Target: SnoaL-like domain-containing protein from Actinomycetes

Target sequence: MTDERTAGAGVSVQDLARLEAIKRLKYRYWRACDTKDPAGVRACFVRAGADIDFGPLGRFDADGLVRVFETIALSRHEGRHRILDMHHGMMPDLTVHGPTEAGGRWTLRFTQLDLLAGTQTLSAIEYDDDYVVEDGEWRMRKSHARTLWSLTQPLSPDAVITDNLP

Starting minibinder sequence: IDDEELQEIIEELFEMLARNPEQAIELLKDYLEIFDEEGDDKAFKGLMELARVAKFMVRQMLDEEKRRKLLRELRKAEKVVRRFKRRRKR

Modelled complex:
Amino acid sequence: MTDERTAGAGVSVQDLARLEAIKRLKYRYWRACDTKDPAGVRACFVRAGADIDFGPLGRFDADGLVRVFETIALSRHEGRHRILDMHHGMMPDLTVHGPTEAGGRWTLRFTQLDLLAGTQTLSAIEYDDDYVVEDGEWRMRKSHARTLWSLTQPLSPDAVITDNLP
Amino acid sequence: IDDEELQEIIEELFEMLARNPEQAIELLKDYLEIFDEEGDDKAFKGLMELARVAKFMVRQMLDEEKRRKLLRELRKAEKVVRRFKRRRKR
Repeated sequence: MTDERTAGAGVSVQDLARLEAIKRLKYRYWRACDTKDPAGVRACFVRAGADIDFGPLGRFDADGLVRVFETIALSRHEGRHRILDMHHGMMPDLTVHGPTEAGGRWTLRFTQLDLLAGTQTLSAIEYDDDYVVEDGEWRMRKSHARTLWSLTQPLSPDAVITDNLP
Repeated sequence: IDDEELQEIIEELFEMLARNPEQAIELLKDYLEIFDEEGDDKAFKGLMELARVAKFMVRQMLDEEKRRKLLRELRKAEKVVRRFKRRRKR
């Protein structure tokens, strides 16, 4: 690259575009989780060699994570989804290392309902990720999640739960 | 064991973890032992993954005494996993 435009503070225009693409990748991942889309989840990781460590949930390659996701997120009870998830990721601190490599950290506010167990859980989570370009697309090569704290409460027997997922 | 039968076992155990976690963990350990002895590595690894899910779920339980008891039972299943790993090194 012989000419690189600067967007202030020494950050190139190309790196800003890469950062935006990486943020969109992570948002696609969380949306795939929340919409119960295993193929969408799988597509966010490299084809081979993903290093995934979600703490108490365990270590995985991407296929292993998808199997666990299918067991939990797709679970049904009496015709309804057993598990309802919402991921709100925030506060990215990302660095582009080169045209095809980047990494950084996120915080996550994660909410889960388990309608069979009758609980709601709020978790504060940090991610430590690596990203690469594979087949022209940014993908996660490493994703390490660490739960900072978690609060589980019973659902009231009087709670009204609506589920408009397909 | 074929993939459909294994998936049915996993789904049944995951449901049972919410209703009768003590029995679910005991059955999980028993399945791990059976598949280890039969040399069914694919089935064993599937149950290993479920054991990690079970530990995650148990850690979120509200009853502290029950949570501690169930984590102790899960450590018994972890011993089966360690035996499996040792056998694969031979």

All structures, and every verdict on whether a change helped, hurt or left binding alone, were computed rather than measured.

## Trial 1: position 53

Val53→Ile was expected to make a stronger binder than the starting design. In the binder's third helix, valine had touched only target Ile72, while isoleucine also reached Val68 and Thr71. The extra carbon probably filled this largely nonpolar patch better. The variant became the parent, the design on which further changes were made.

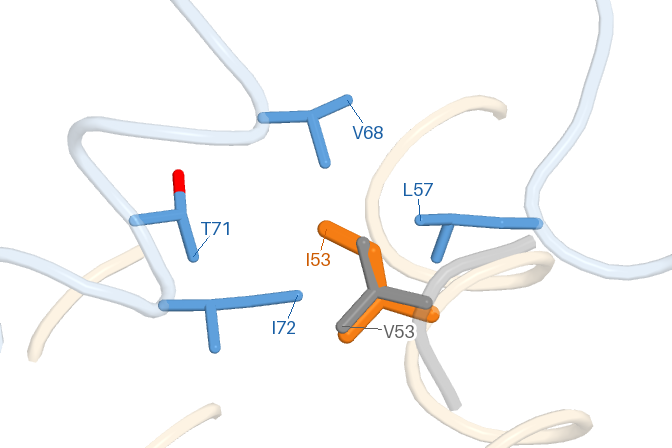
Val53→Ile beside target Val68, Thr71 and Ile72, with the old side chain gray, the new one orange and target residues blue. These views use one predicted model apiece and draw its polar contacts as dashes; the description keeps to bonds found in a majority of the models.

## Trial 2: positions 49 and 50

Glu49→Lys/Leu50→Val scored far below the parent and was dropped. No reliable binding arrangement emerged. Binder Glu49 had formed a salt bridge with target Arg67, so lysine plausibly replaced attraction with repulsion. Leu50 had only grazed target Thr71, though its share of the loss could not be separated.

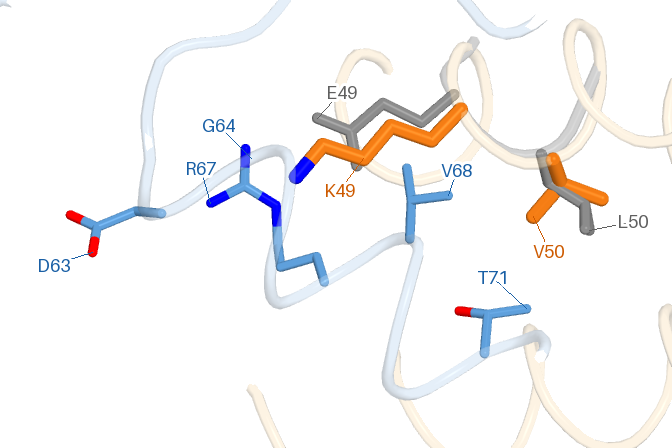
Glu49→Lys/Leu50→Val laid onto the parent's pose, near target Arg67, Val68 and Thr71.

## Trial 3: positions 52 and 55

With Arg52→Gly/Lys55→Arg, the design was expected to be a much stronger binder, and it became the parent. Lys55 had made no lasting contact, whereas arginine lay against target Pro56 and hydrogen-bonded to its backbone. Position 52 only brushed that target loop before and after. The new anchor was a likely contributor, although removing Arg52's bulk may also have helped. Elsewhere, binder Ile10 and Glu49 gained packing on target Thr71 and Val68, while binder Glu15 and Leu62 lost their links to target His77 and Gln153.

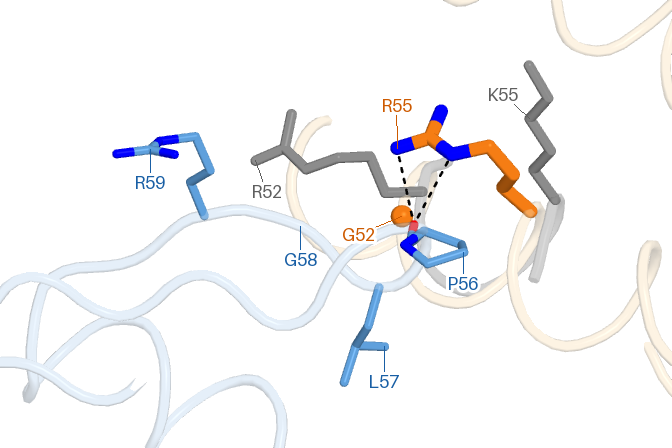
Arg52→Gly/Lys55→Arg beside target Pro56, Leu57 and Gly58.

## Trial 4: four changes in helix 3

Glu49→Lys/Phe56→Tyr/Met57→Val/Arg59→Ile scored far below the parent, which was retained. The model could not place this variant with confidence. In the parent, Phe56 had rested on target Leu57 and Arg59 on target Pro56, while Met57 was marginal. Reversing the charge opposite target Arg67 was again a suspect, but any of the four changes could have contributed.

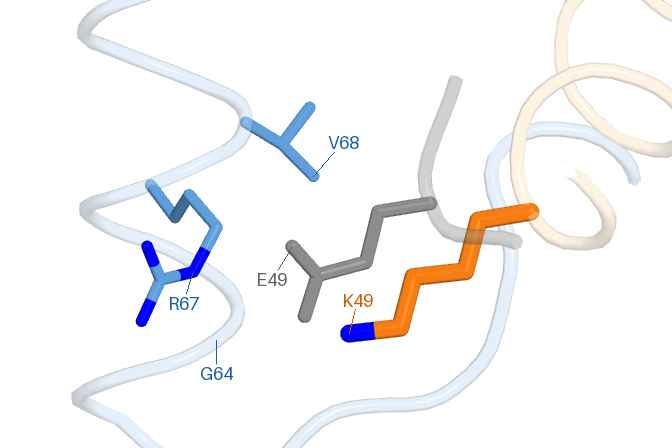
Glu49→Lys near target Gly64, Arg67 and Val68.

## Trial 5: positions 14 and 56

Phe14→Tyr/Phe56→Trp scored about level with the parent and was not adopted. Tyrosine in the binder's first helix reproduced phenylalanine's packing on target Thr71, Ile72, Ser75 and Arg82, along with the backbone hydrogen bond to Arg82. Tryptophan kept target Leu57 and added Gln112. Both sites apparently had room for a larger aromatic side chain, with no net benefit.

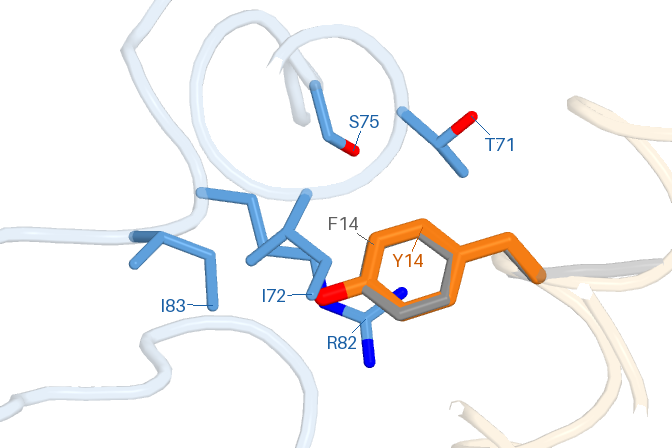
Phe14→Tyr among target Thr71, Ile72, Ser75 and Arg82.

## Trial 6: positions 53 and 60

A much weaker binder was expected from Ile53→Asp/Gln60→Thr, and it was discarded. No dependable pose remained. Aspartate put a charge where isoleucine had covered target Val68, Thr71 and Ile72, and burying it there would probably be costly. Binder Gln60 had made only glancing contacts, so its replacement seemed the lesser cause.

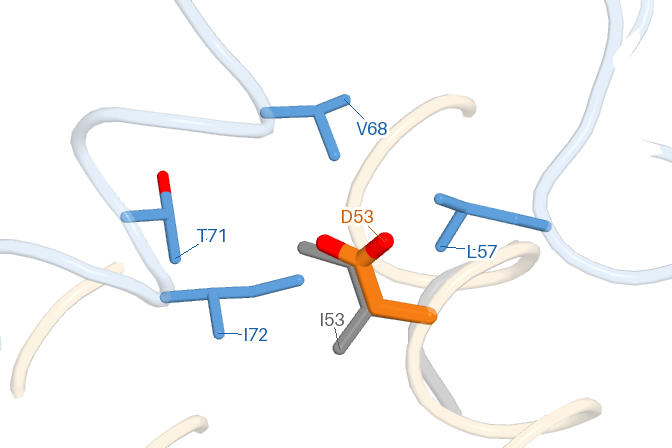
Ile53→Asp laid onto the parent's pose, facing target Val68, Thr71 and Ile72.

## Trial 7: positions 15 and 34

Glu15→Asp/Ile34→Glu left predicted binding essentially unchanged, so the parent stayed. Glu15 had skimmed target His77, Arg82 and Leu116, and the shorter aspartate settled against Leu116. Position 34, in the binder's second helix, had no steady contact in either form. Binder Leu62 lost its packing on target Pro154 at no evident net cost.

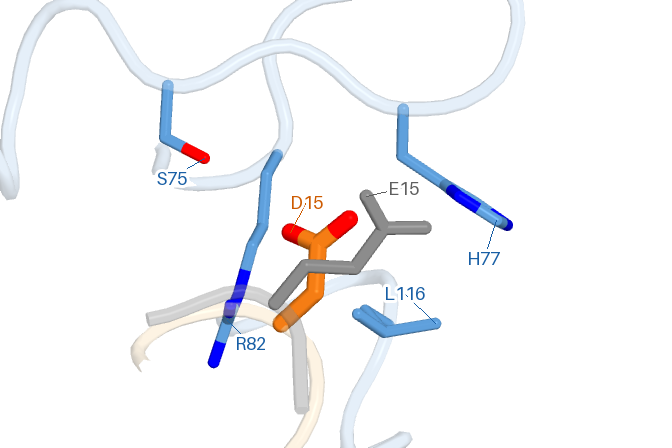
Glu15→Asp near target His77, Arg82 and Leu116.

## Trial 8: changes in three helices

Phe14→Tyr/Lys45→Gln/Arg59→Tyr/Glu78→Phe scored above the parent and replaced it. Tyr14 kept phenylalanine's contacts, and Tyr59 packed on target Pro56 as arginine had. Gln45 came within light contact of target Arg67, while position 78 stayed off the interface. Binder Gln60 gained a backbone hydrogen bond with target Thr152, and binder Ile10 left target Thr71. Aromatic rings suit proline, and removing a positive charge near target Arg67 could have helped, but no single change could be credited.

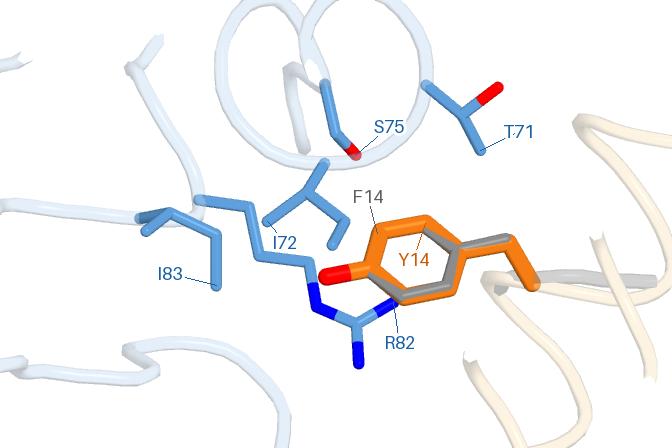
Phe14→Tyr beside target Thr71, Ile72, Ser75 and Arg82.

## Trial 9: positions 14 and 55

Tyr14→Ile/Arg55→Phe was expected to be a far weaker binder and was rejected. The complex no longer had a trustworthy pose. Isoleucine lacked the broad ring that had spanned target Thr71, Ile72, Ser75 and Arg82, and phenylalanine could not supply arginine's hydrogen bond to target Pro56. Either loss might have been enough.

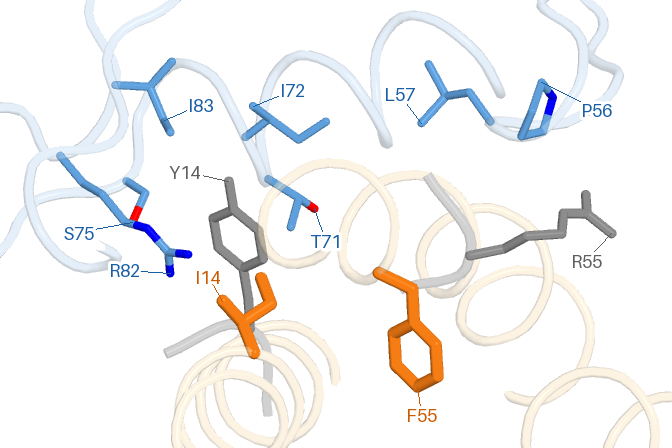
Tyr14→Ile/Arg55→Phe laid onto the parent's pose, near target Pro56, Thr71, Ile72 and Arg82.

## Trial 10: position 15

On its own, Glu15→Asp scored about the same as the parent and was not kept. In this parent, glutamate had hydrogen-bonded to target His77 and packed on Leu116. Aspartate retained only the packing, suggesting that the hydrogen bond contributed little.

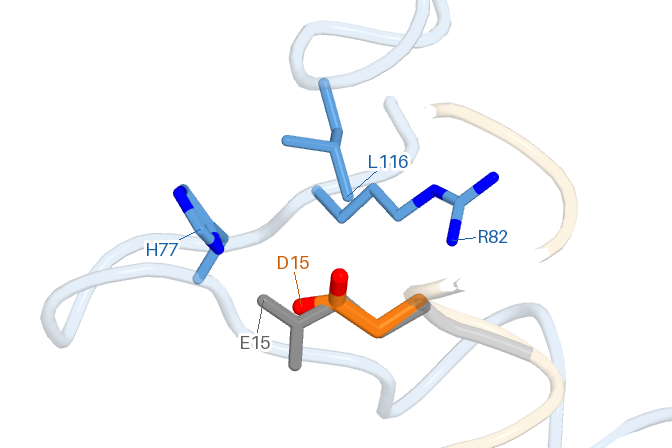
Glu15→Asp near target His77 and Leu116.

## Trial 11: positions 53 and 57

Ile53→Asn/Met57→Tyr fell far below the parent in score and was set aside. Its placement on the target was uncertain. Asparagine, like aspartate earlier, offered a polar group to target Val68, Thr71 and Ile72, hinting that even uncharged polarity was unwelcome. However, tyrosine also added bulk where Met57 had just reached target Arg82 and Asp114.

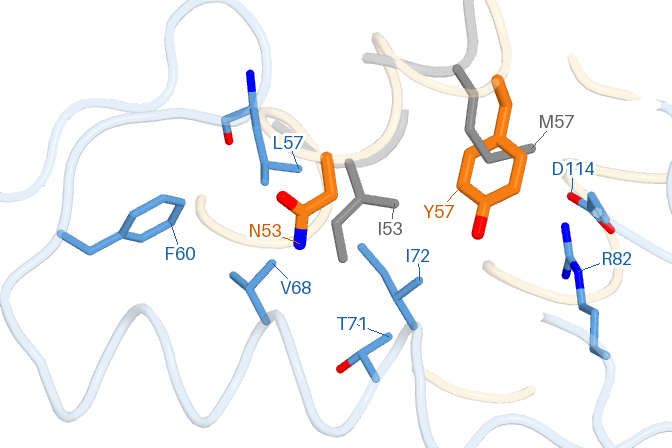
Ile53→Asn/Met57→Tyr laid onto the parent's pose, near target Val68, Ile72, Arg82 and Asp114.

## Trial 12: position 55

The single change Arg55→Ile was expected to give a much weaker binder, so arginine stayed. No convincing pose was found, and this time the loss belonged to position 55 alone. Short, branched and nonpolar, isoleucine presumably could not replace arginine's combination of reach, packing and hydrogen bonding at target Pro56.

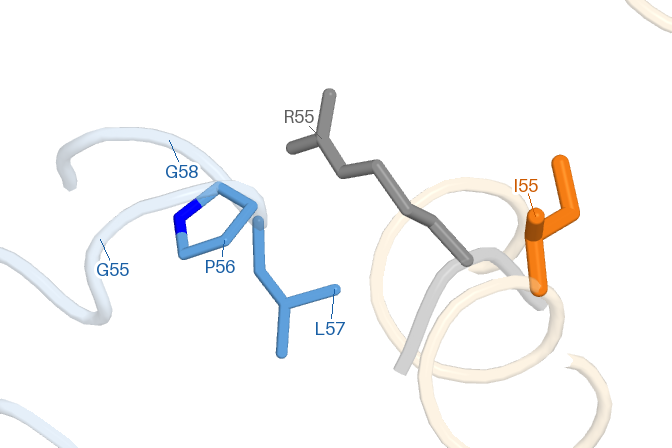
Arg55→Ile beside target Gly55, Pro56 and Leu57.

## Trial 13: four shorter side chains

Glu15→Asp/Glu49→Ser/Phe56→Ala/Gln60→Asn scored below the parent and was not carried forward. Serine gave up the salt bridge to target Arg67 and only grazed Arg67 and Val68. Ala56 still packed on target Leu57 and added Pro56. Asn60 hydrogen-bonded to target Ser150 in place of the backbone bond with Thr152, and Asp15 again lost target His77. Since Glu15→Asp alone had been neutral, the cost probably lay among the other three, with the salt bridge a reasonable suspect.

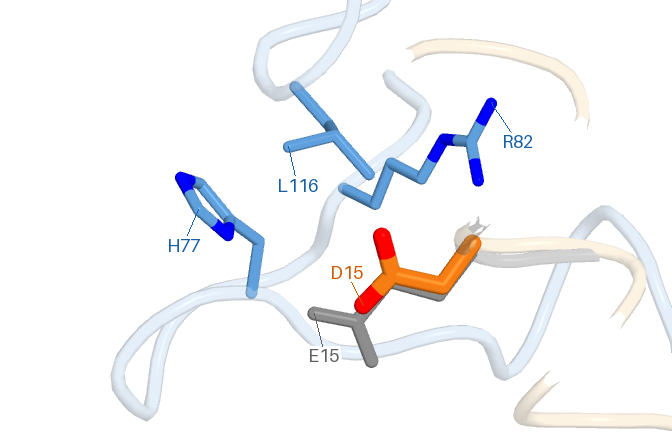
Glu15→Asp near target His77, Arg82 and Leu116.

## Trial 14: positions 14 and 55

Tyr14→Leu/Arg55→Lys was expected to be a weaker binder, and the parent stood. Leucine kept the backbone bond to target Arg82 but packed only on Thr71. Lysine still lay against target Pro56, without the hydrogen bond. Binder Gln60 also lost its bond with target Thr152, while binder Leu62 regained target Gln153. Both changed sites thus held the target less fully, which likely explained the drop.

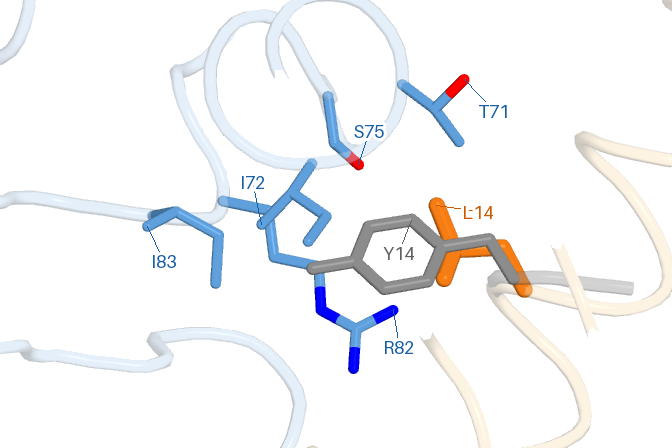
Tyr14→Leu near target Thr71, Ile72, Ser75 and Arg82.

## Trial 15: positions 19 and 25

Arg19→Glu/Ile25→Ala scored above the parent and took its place. Arginine's hydrogen bond to target His77 gave way to glutamate packing on target Leu116. Position 25 had no steady target contact either way. Farther off, binder Gln60 switched its hydrogen bond from target Thr152 to Gln112, and binder Leu62 added target Thr119 and Gln153. A subtly better overall fit was possible, but the contacts did not reveal which change was responsible.

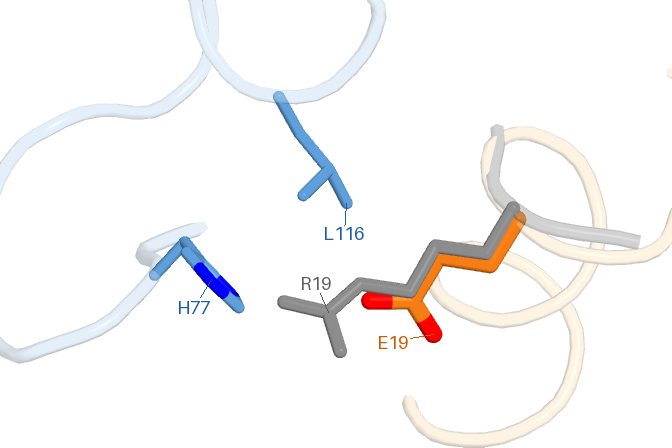
Arg19→Glu near target His77 and Leu116.

## Trial 16: positions 45 and 55

For Gln45→Asn/Arg55→Leu, the expectation was a far weaker binder, and the pair was abandoned. The model found no secure placement. Gln45 had only brushed target Arg67, whereas Arg55 had been anchored on target Pro56. Leucine cannot hydrogen-bond through its side chain, and the result matched those with isoleucine and phenylalanine, making position 55 the likelier cause.

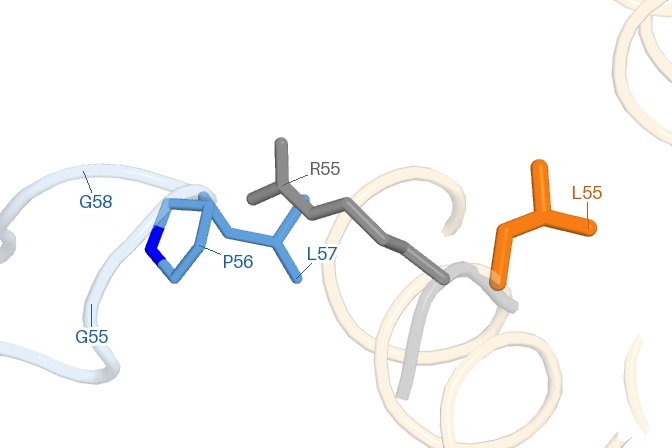
Arg55→Leu beside target Pro56, Leu57 and Gly58.

## Trial 17: position 56

Phe56→Val scored on a par with the parent, which was kept. Valine preserved the packing on target Leu57 and added Pro56, although binder Gln60 lost its hydrogen bond to target Gln112. An aromatic ring therefore seemed unnecessary at this position.

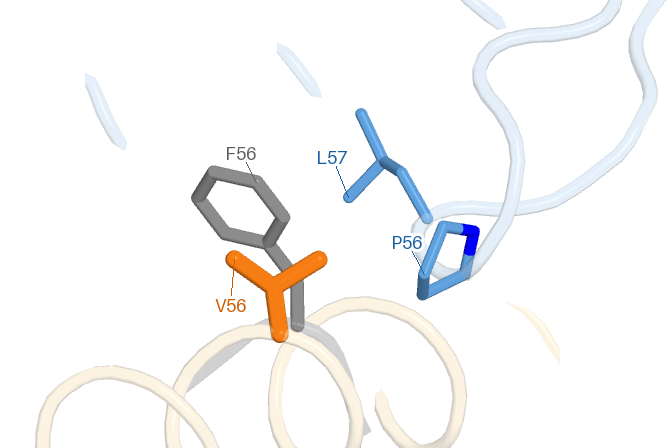
Phe56→Val against target Pro56 and Leu57.

## Trial 18: changes in helices 1 and 3

Tyr14→Phe/Gln45→Lys/Gly52→Ala/Arg55→Lys was expected to be a weaker binder and was not adopted. Phe14 matched tyrosine's contacts, and Ala52 skimmed target Pro56 and Leu57 as glycine had. Lys45 made no steady contact where glutamine had brushed target Arg67. Lys55 lost the hydrogen bond and most of the packing at target Pro56, the clearest structural loss, though it was not tested alone.

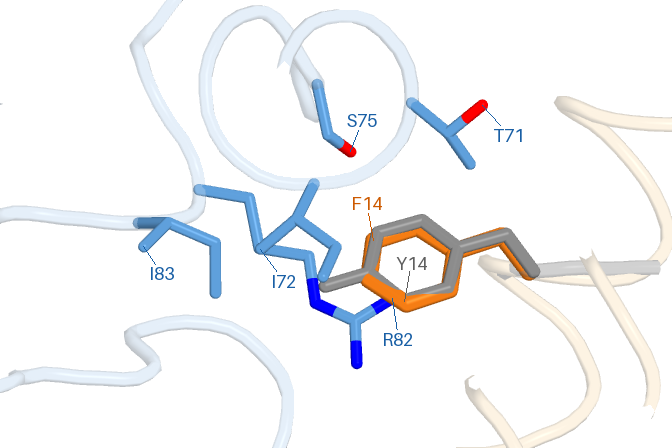
Tyr14→Phe among target Thr71, Ile72, Ser75 and Arg82.

## The best design and what the target favors

The best design came from trial 15. It carried Phe14→Tyr/Arg19→Glu/Ile25→Ala/Lys45→Gln/Arg52→Gly/Val53→Ile/Lys55→Arg/Arg59→Tyr/Glu78→Phe and was expected to be a much stronger binder than the start, with a confidently modelled interface.

Final sequence: IDDEELQEIIEELYEMLAENPEQAAELLKDYLEIFDEEGDDKAFQGLMELAGIARFMVYQMLDEEKRRKLLRELRKAFKVVRRFKRRRKR

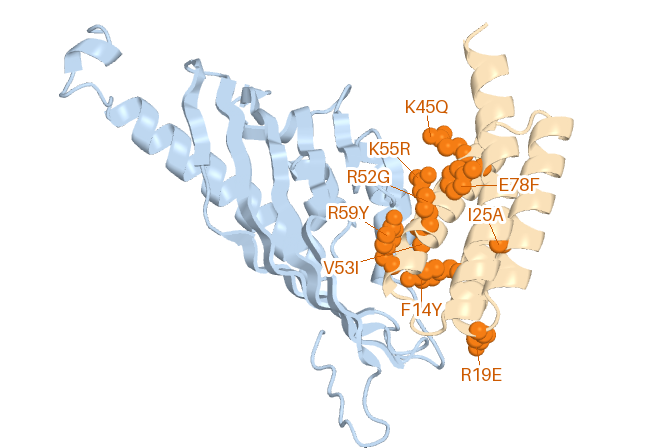
The final complex, with the target pale blue, the binder pale orange and side chains that differ from the start as orange spheres.

The predictions most clearly favored arginine at binder position 55, packed on target Pro56 and hydrogen-bonded to its backbone. Every variant with a nonpolar residue there lost its pose, and both returns to lysine scored lower. Along the target helix, they favored isoleucine at binder 53 over Val68, Thr71 and Ile72, glutamate at 49 opposite Arg67, and phenylalanine or tyrosine at 14 reaching from Thr71 to Arg82. They argued against polar residues at 53, lysine at 49 and aliphatic replacements at 14, although those were always tested alongside other changes.

The rest of the modelled interface placed binder Glu15, Ala18 and Glu19 around target Leu116, binder Phe56 and Tyr59 on target Leu57 and Pro56, binder Gln60 at target Gln112, and binder Leu62 against target Thr119 and Thr152 to Pro154. Position 56 tolerated nonpolar side chains from valine to tryptophan, and hydrogen bonds to target His77 appeared dispensable. Gly52, Tyr59, Gln45 and Glu19 entered the binder in favorable combinations, so their individual value remained unknown.